User: How does this 79-residue minibinder sit on its target, the bacterial ribonuclease VapC?

Target: MTAYVLDTSAVLALVLHEPGGERVVDVLEQSVIDAVNLAEVVTKLNDAGYTDDTVRASIAALGLTVLALDGDDAIATGLLRTRTRARGLSLGDRACLARAASLDAVALTADRAWADMDIGVKVEMIR

Starting design: MNKESQIFMNLFRAIVRRADKLLEENPGISPELAEAIRRIKKRAERLIIQLEKGDDDEDSPEDAAELRKELRRARREAQ

The two are predicted to dock like this:
Amino acid sequence: MTAYVLDTSAVLALVLHEPGGERVVDVLEQSVIDAVNLAEVVTKLNDAGYTDDTVRASIAALGLTVLALDGDDAIATGLLRTRTRARGLSLGDRACLARAASLDAVALTADRAWADMDIGVKVEMIR
Amino acid sequence: MNKESQIFMNLFRAIVRRADKLLEENPGISPELAEAIRRIKKRAERLIIQLEKGDDDEDSPEDAAELRKELRRARREAQ
């Protein structure tokens, strides 16, 4: 049973040992991540200077359950734009939130822009 | 400083924490399974110490993957 959906910043907190990463570790076995958020994790690790091989090995070692974004997911992601406009959330952020809504799961994030949103989606700040 | 070593050290730390949590949440598992989980933790701890000393991290990707698989198997058996 899936209890959490990880956004990009939550996974980075684990991998880079940032504050709140320990919370992500604790729930990793009950968590999923959307493929778009994983792509952003990979992008940010490459931008930080990690090699392709290290990035691939790091992701493999985490053993994340990765979900694809299908057409219904894409529509739900797009429809969140209006309700999140003031917060400046990216497409990937909205994909994570839409997934959390669809699974009745908690979205885990380190991004303060997500704090106290009243959009009908459960959000937990890891720090 | 070797940033590649840092990322694998973080993954080994995650393994240590997950092993501790597994033991804490499953106090009724067999002594043999509990000891197996403690061995996984100790190996991750030794790998962290090796990386802190600046030892070669050539095997770190394989070590992280192997320890993750062992811990996942132990978790399934504990539940």

Model: Binder helix 1 supplies most of the interface, running from target Tyr50 and Thr54, past Val15 and Leu62, to the acidic Glu22, Asp26 and Glu29. Helix 3 lies alongside, near target Ala57, Ala61 and Glu29. All structures and binding outcomes here are computed predictions, not measurements.

User: Taking this design as the parent, what does Lys3Ile do?

Model: Lys3 hydrogen-bonds to the backbone of target Ala48 and rests against Tyr50. The mutation is predicted to be deleterious. Isoleucine still meets Tyr50, but its side chain cannot donate a hydrogen bond, which probably explains the cost.

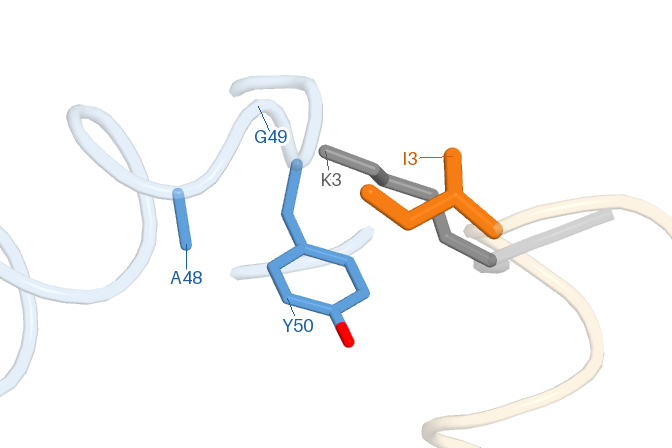
Lys3Ile beside target Ala48, Gly49 and Tyr50, with the old side chain gray, the new one orange and target residues blue. The close-ups each come from a single predicted structure, whose polar contacts are dashed; some don't hold up in repeat predictions, and the text doesn't count them.

User: And Arg17Lys?

Model: Arg17 lies against target Glu22 and Val25 and forms a salt bridge with Asp26. Lysine is expected to hurt badly, and the mutant has no reliable modelled placement. Since the charge is unchanged, arginine's reach and broad guanidinium group may be what matters.

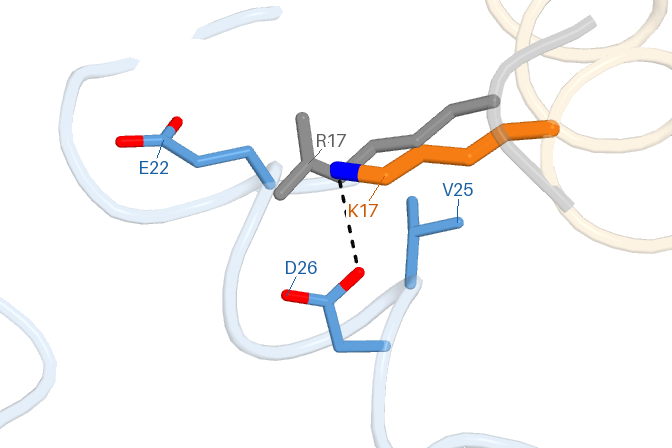
Arg17Lys with target Glu22, Val25 and Asp26.

User: What about Glu4Asn?

Model: Glu4 hydrogen-bonds to target Thr54 and the backbone of Thr51. The change is predicted to be neutral, so the parent stays. Asparagine keeps the Thr54 bond and loses the other, perhaps offset by binder Arg18 and Arg72 gaining contacts with target Glu29.

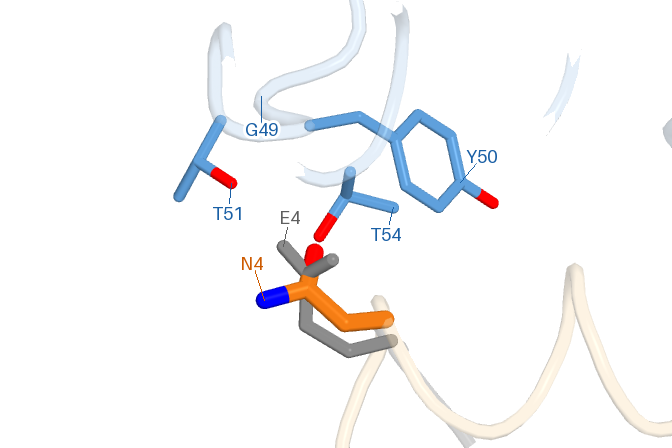
Glu4Asn with target Gly49, Tyr50, Thr51 and Thr54.

User: How does Lys3Glu fare?

Model: This reverses the charge of the residue touching target Ala48 and Tyr50, and is expected to hurt. Glutamate only grazes them. Like isoleucine, it has no side-chain donor for the Ala48 backbone, a plausible shared cause.

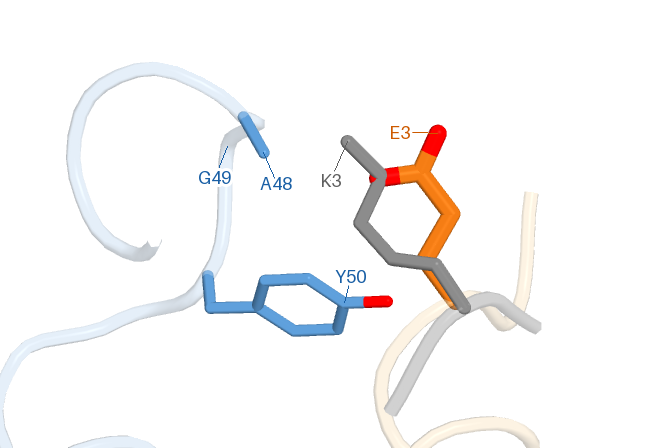
Lys3Glu near target Ala48, Gly49 and Tyr50.

User: Glu4Pro/Arg17Leu?

Model: Glu4 bonds to target Thr51 and Thr54, and Arg17 pairs with Asp26. The prediction is strongly deleterious, with no trustworthy pose. Neither new side chain can form those polar contacts, and proline may distort the helix, but their effects cannot be separated.

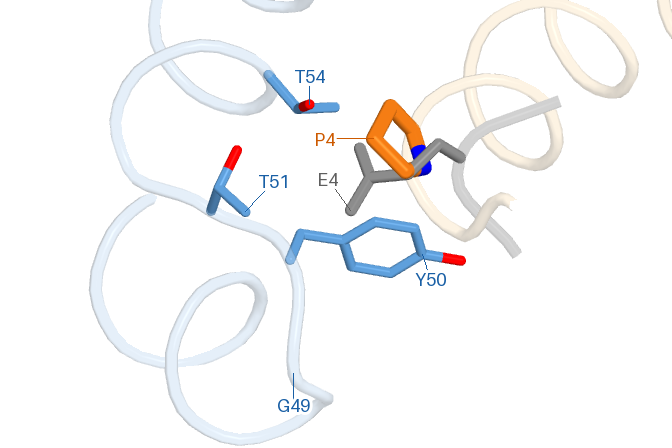
Glu4Pro with target Gly49, Tyr50, Thr51 and Thr54.

User: What happens with Leu11Met/Lys21Glu?

Model: Leu11 nestles against target Ser58 and Leu62, while Lys21 touches Asp26. This pair is expected to hurt severely, and its placement is uncertain. Methionine may fit less well than branched leucine, or glutamate may repel the target's acidic patch.

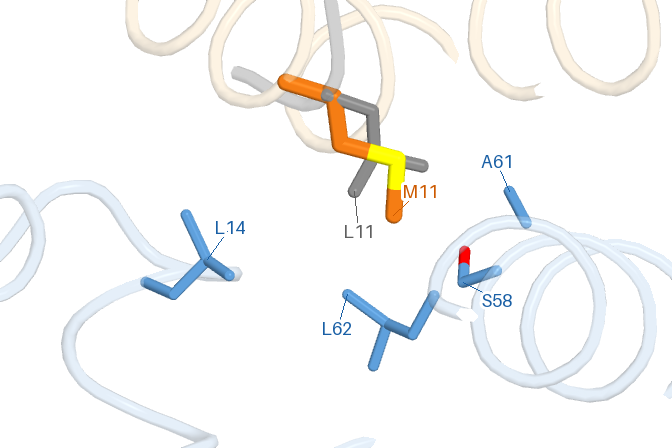
Leu11Met among target Leu14, Ser58, Ala61 and Leu62.

User: And Arg68Ala, in helix 3?

Model: Arg68 leans on target Ala61 and Gly63. The mutation is predicted to be beneficial, and this mutant becomes the parent. Alanine keeps only the Ala61 contact. Possibly a long, charged side chain is awkward against this small, uncharged patch.

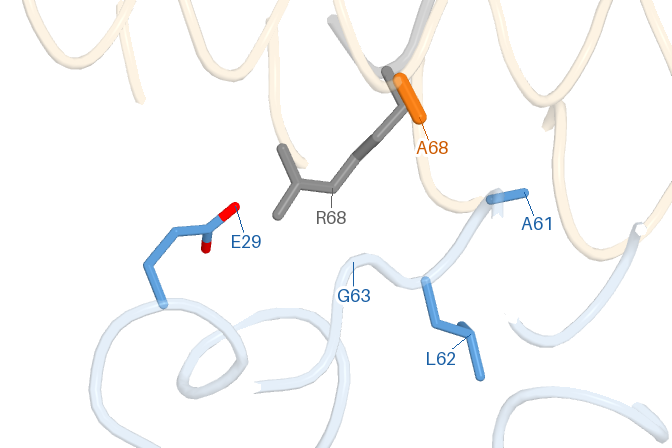
Arg68Ala with target Glu29, Ala61, Leu62 and Gly63.

User: What does Lys42Ala do?

Model: Lys42, in helix 2, has no lasting contact with the target. The predicted effect is neutral, and the mutation is not kept. Alanine is likewise away from the interface.

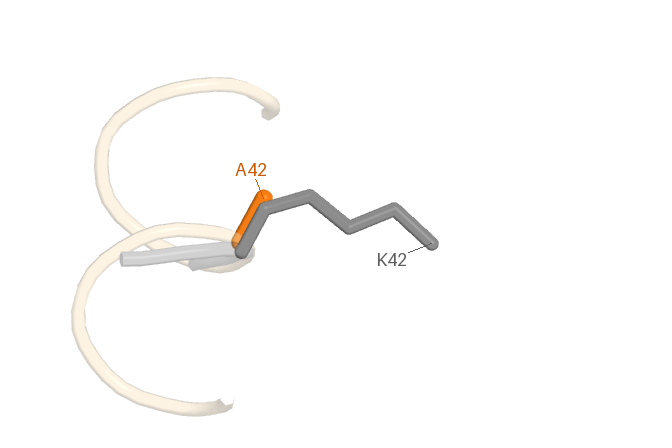
Lys42Ala, with no target residue close enough to draw.

User: How about Glu4Gln?

Model: Glu4 still bonds to target Thr51 and Thr54. Glutamine is expected to make little difference, leaving the parent unchanged. It keeps those bonds and also reaches the target's Gly49 backbone and Tyr50, while binder Ile7 gains target Leu45. Extra contacts need not improve predicted binding.

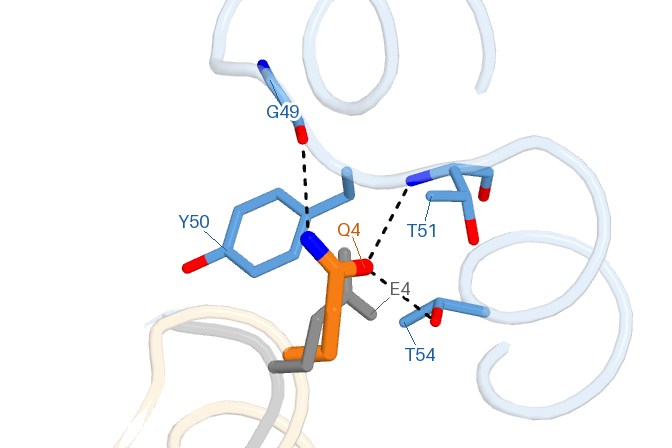
Glu4Gln beside target Gly49, Tyr50, Thr51 and Thr54.

User: Glu4Ile/Arg17Tyr?

Model: These replace the partner of target Thr51 and Thr54 and the salt bridge to Asp26. Together they are predicted to be highly deleterious. Isoleucine merely touches target Tyr50, while tyrosine lies against Val25 and hydrogen-bonds to Asp26. Binder Lys21 now forms a salt bridge with that aspartate, apparently too little to compensate.

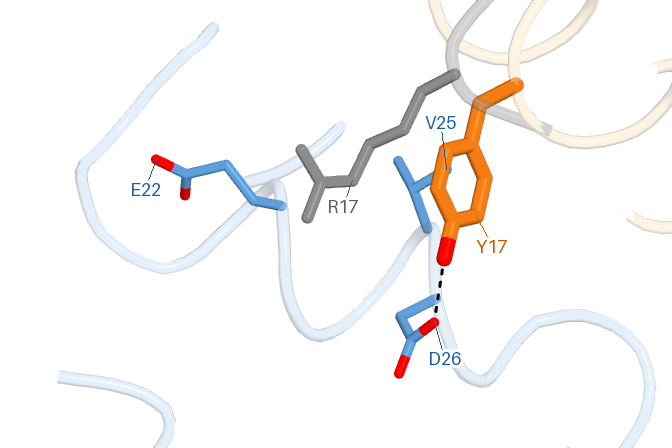
Arg17Tyr with target Glu22, Val25 and Asp26.

User: What about Glu4Ser/Leu11Arg/Ala14Thr/Arg18Leu?

Model: On the target, Glu4 meets Thr51 and Thr54, Leu11 meets Ser58 and Leu62, and Ala14 touches Val25. Arg18 lies along target Val25 and Leu28 and pairs with Glu29. The set is expected to hurt greatly, and no dependable pose emerges. Placing a charge against target Leu62 and removing a salt bridge are both plausible causes.

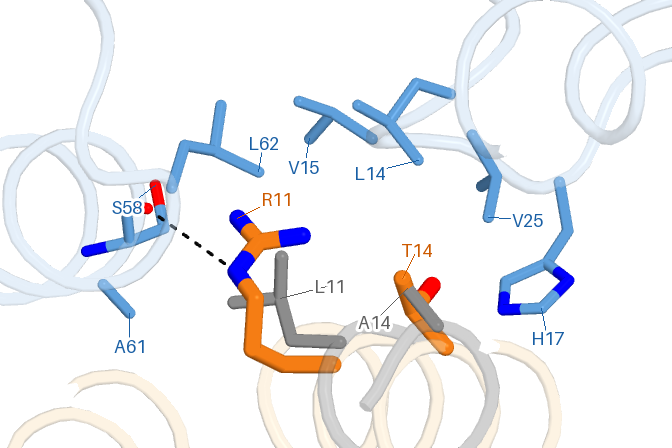
Leu11Arg and Ala14Thr with target Leu14, Val15, His17, Val25, Ser58, Ala61 and Leu62.

User: And Ile7Leu/Phe8Gly/Leu11Gln/Ala14Phe?

Model: These form helix 1's nonpolar face. Ile7 covers target Val15 and Tyr50, Phe8 covers Thr54 and Ala57, Leu11 covers Ser58 and Leu62, and Ala14 covers Val25. A strongly deleterious effect is predicted. Positions 7 and 14 keep their partners, but glycine loses steady contact and glutamine shifts to target Ala61. Lost hydrophobic packing is a likely contributor.

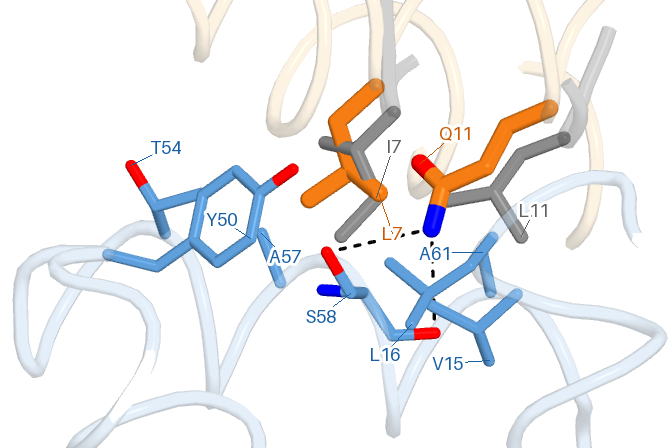
Ile7Leu and Leu11Gln with target Val15, Leu16, Tyr50, Thr54, Ala57, Ser58 and Ala61.

User: How does Ile7Ala/Arg75Tyr do?

Model: Ile7 sits against target Val15 and Tyr50, and Arg75 forms a salt bridge with Glu29. The combination is expected to hurt. Alanine scarcely reaches target Tyr50, and tyrosine touches Glu29 without pairing charges. Either loss could be responsible.

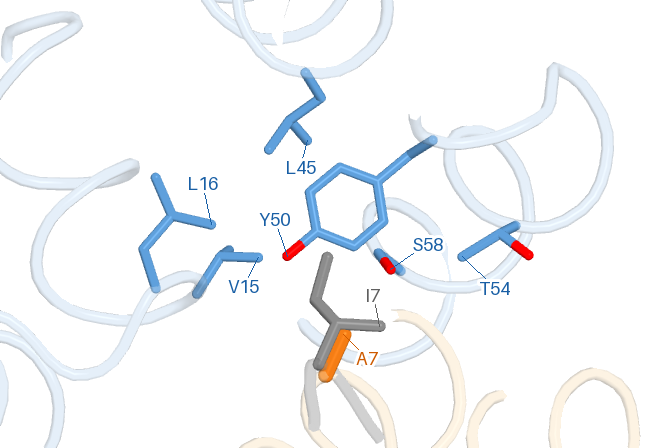
Ile7Ala among target Val15, Leu16, Leu45, Tyr50, Thr54 and Ser58.

User: What of Glu4Gln/Ala65Val?

Model: Glu4 bonds to target Thr51 and Thr54, while Ala65 just brushes Ala61. This mutant is predicted to be beneficial and becomes the parent. Glutamine again adds target Gly49 and Tyr50, and valine settles against Ala57, Ala60 and Ala61. Because Glu4Gln alone is predicted to be neutral, valine covering that alanine patch probably makes the difference, though the two may cooperate.

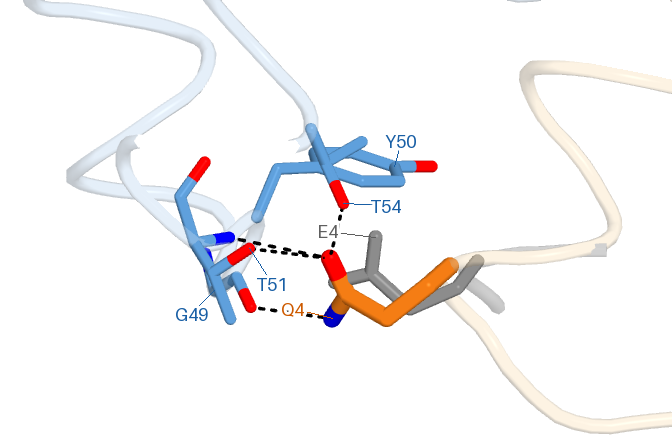
Glu4Gln with target Gly49, Tyr50, Thr51 and Thr54.

User: Gln4Ala/Arg17Gln?

Model: Gln4 hydrogen-bonds to target Gly49, Thr51 and Thr54, and Arg17 pairs with Asp26. Replacing both is predicted to be deleterious. Alanine hardly reaches the target. Gln17 hydrogen-bonds to target Asp26 and the Glu22 backbone, but offers no charge. Weaker polar anchoring at both ends of the interface may explain the decline.

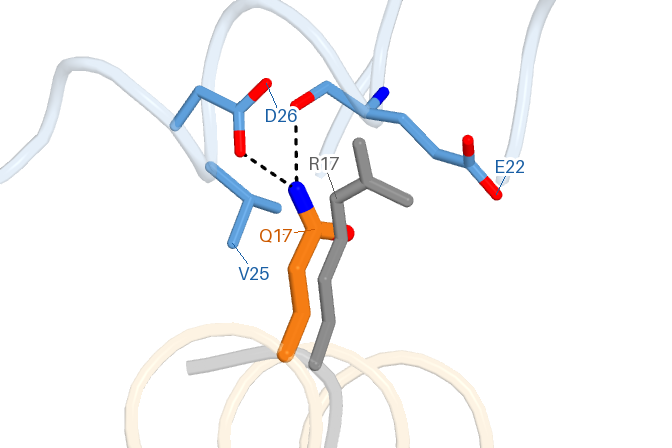
Arg17Gln near target Glu22, Val25 and Asp26.

User: What does Pro31Glu do?

Model: Pro31, in helix 2, makes no steady target contact. The mutation is expected to be neutral and is left behind. Glutamate finds no partner on the target either.

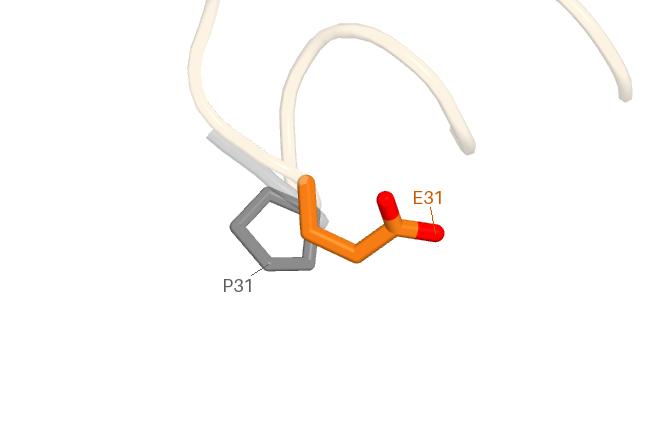
Pro31Glu, with no target residue near enough to show.

User: And Ile7Trp/Ala64Met?

Model: Ile7 now touches target Val15, Leu45 and Tyr50, while Ala64 skims Ala61. These mutations are expected to hurt badly, leaving the binding pose uncertain. Both add bulk, and tryptophan's rigid rings may overfill the space, although neither is tested alone.

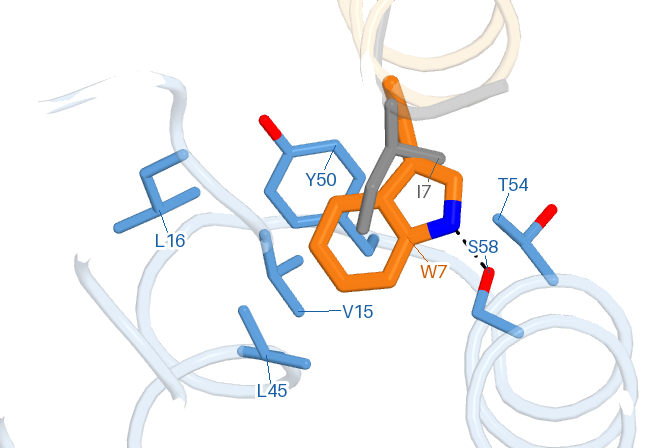
Ile7Trp among target Val15, Leu16, Leu45, Tyr50, Thr54 and Ser58.

User: How about Lys3Ile/Ile7Met/Glu58Pro/Ala68Gly?

Model: Lys3 bonds to the target's Ala48 backbone and touches Gly49 and Tyr50. Ile7 meets target Val15, Leu45 and Tyr50, and Ala68 meets Ala61. Glu58 sits in a binder loop without steady target contact. The set is expected to help, making this mutant the parent.

Flexible Met7 keeps isoleucine's partners and extends to target Thr54 and Ser58. Gly68 barely meets target Ala61, while binder Arg72 gains contact with Gly63 and a hydrogen bond to the Ala60 backbone. Pro58 stays clear of the target, and Ile3 gives up the Ala48 bond. Fuller packing and a closer helix 3 may outweigh that loss, but no single mutation can be credited.

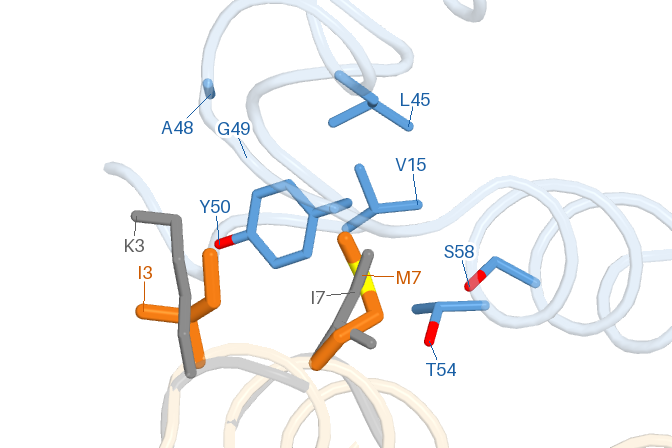
Ile7Met and Lys3Ile with target Val15, Leu45, Ala48, Gly49, Tyr50, Thr54 and Ser58.

User: Lys42Ala/Lys69Ser?

Model: Neither lysine, in helix 2 or helix 3, touches the target consistently. The predicted result is neutral, so the parent stands. The replacements also make no steady contact, which fits that outcome.

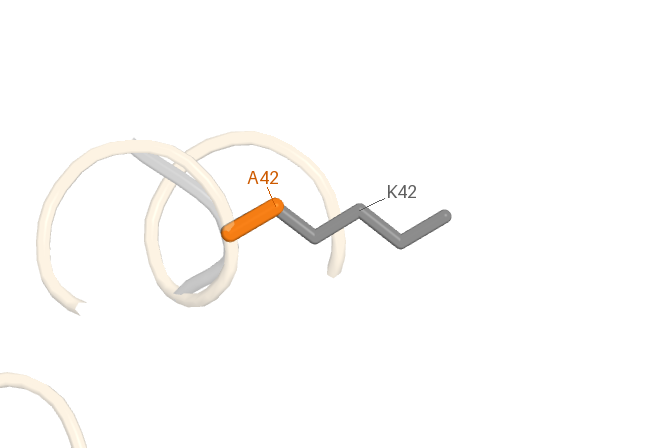
Lys42Ala, with no target residue within drawing range.

User: Which design comes out best overall?

Model: The current parent, which carries Lys3Ile/Glu4Gln/Ile7Met/Glu58Pro/Ala65Val/Arg68Gly relative to the start. It is predicted to bind far better than the starting design, with a confidently modelled interface.

Final design: MNIQSQMFMNLFRAIVRRADKLLEENPGISPELAEAIRRIKKRAERLIIQLEKGDDDPDSPEDAVELGKELRRARREAQ

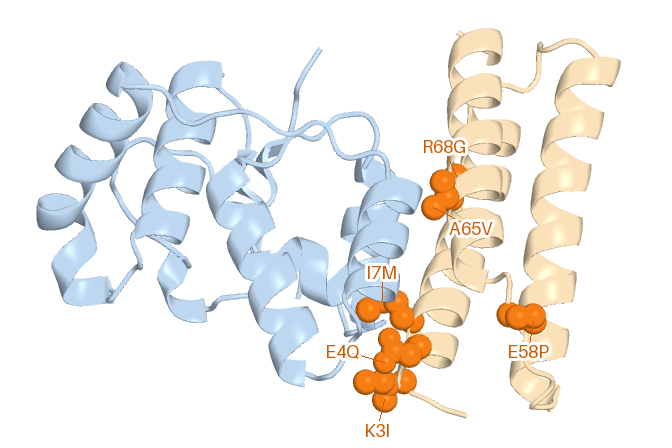
The final complex, with the target pale blue, the binder pale orange and side chains that differ from the start as orange spheres.

User: What does this target want from a binder?

Model: The predictions favor a nonpolar face on helix 1 with polar anchors at each end. Met7 spans target Val15, Leu45 and Tyr50, Phe8 covers Thr54 and Ala57, Leu11 meets Leu62, and Ala14 fits against Val25. Beside them, binder Asn10 bonds to the target's Val15 backbone.

At one end, position 4 suits a hydrogen-bonding side chain facing target Thr51 and Thr54, with glutamate, asparagine and glutamine about equal. At the other, the predictions favor Arg17 against target Asp26, where even lysine substitutes poorly, and retain Arg18 and Arg75 near Glu29. On helix 3, they favor valine at 65 over the target's alanine patch and a small residue at 68, with Arg72 reaching the target backbone.

They disfavor replacing Lys3 with isoleucine or glutamate on its own. Mutants that strip the nonpolar face, put alanine or tryptophan at 7, or change Leu11 also fare worse, though those mutations come only in combinations. The substitutions tried at binder positions 31, 42 and 69, away from the interface, offer no predicted gain.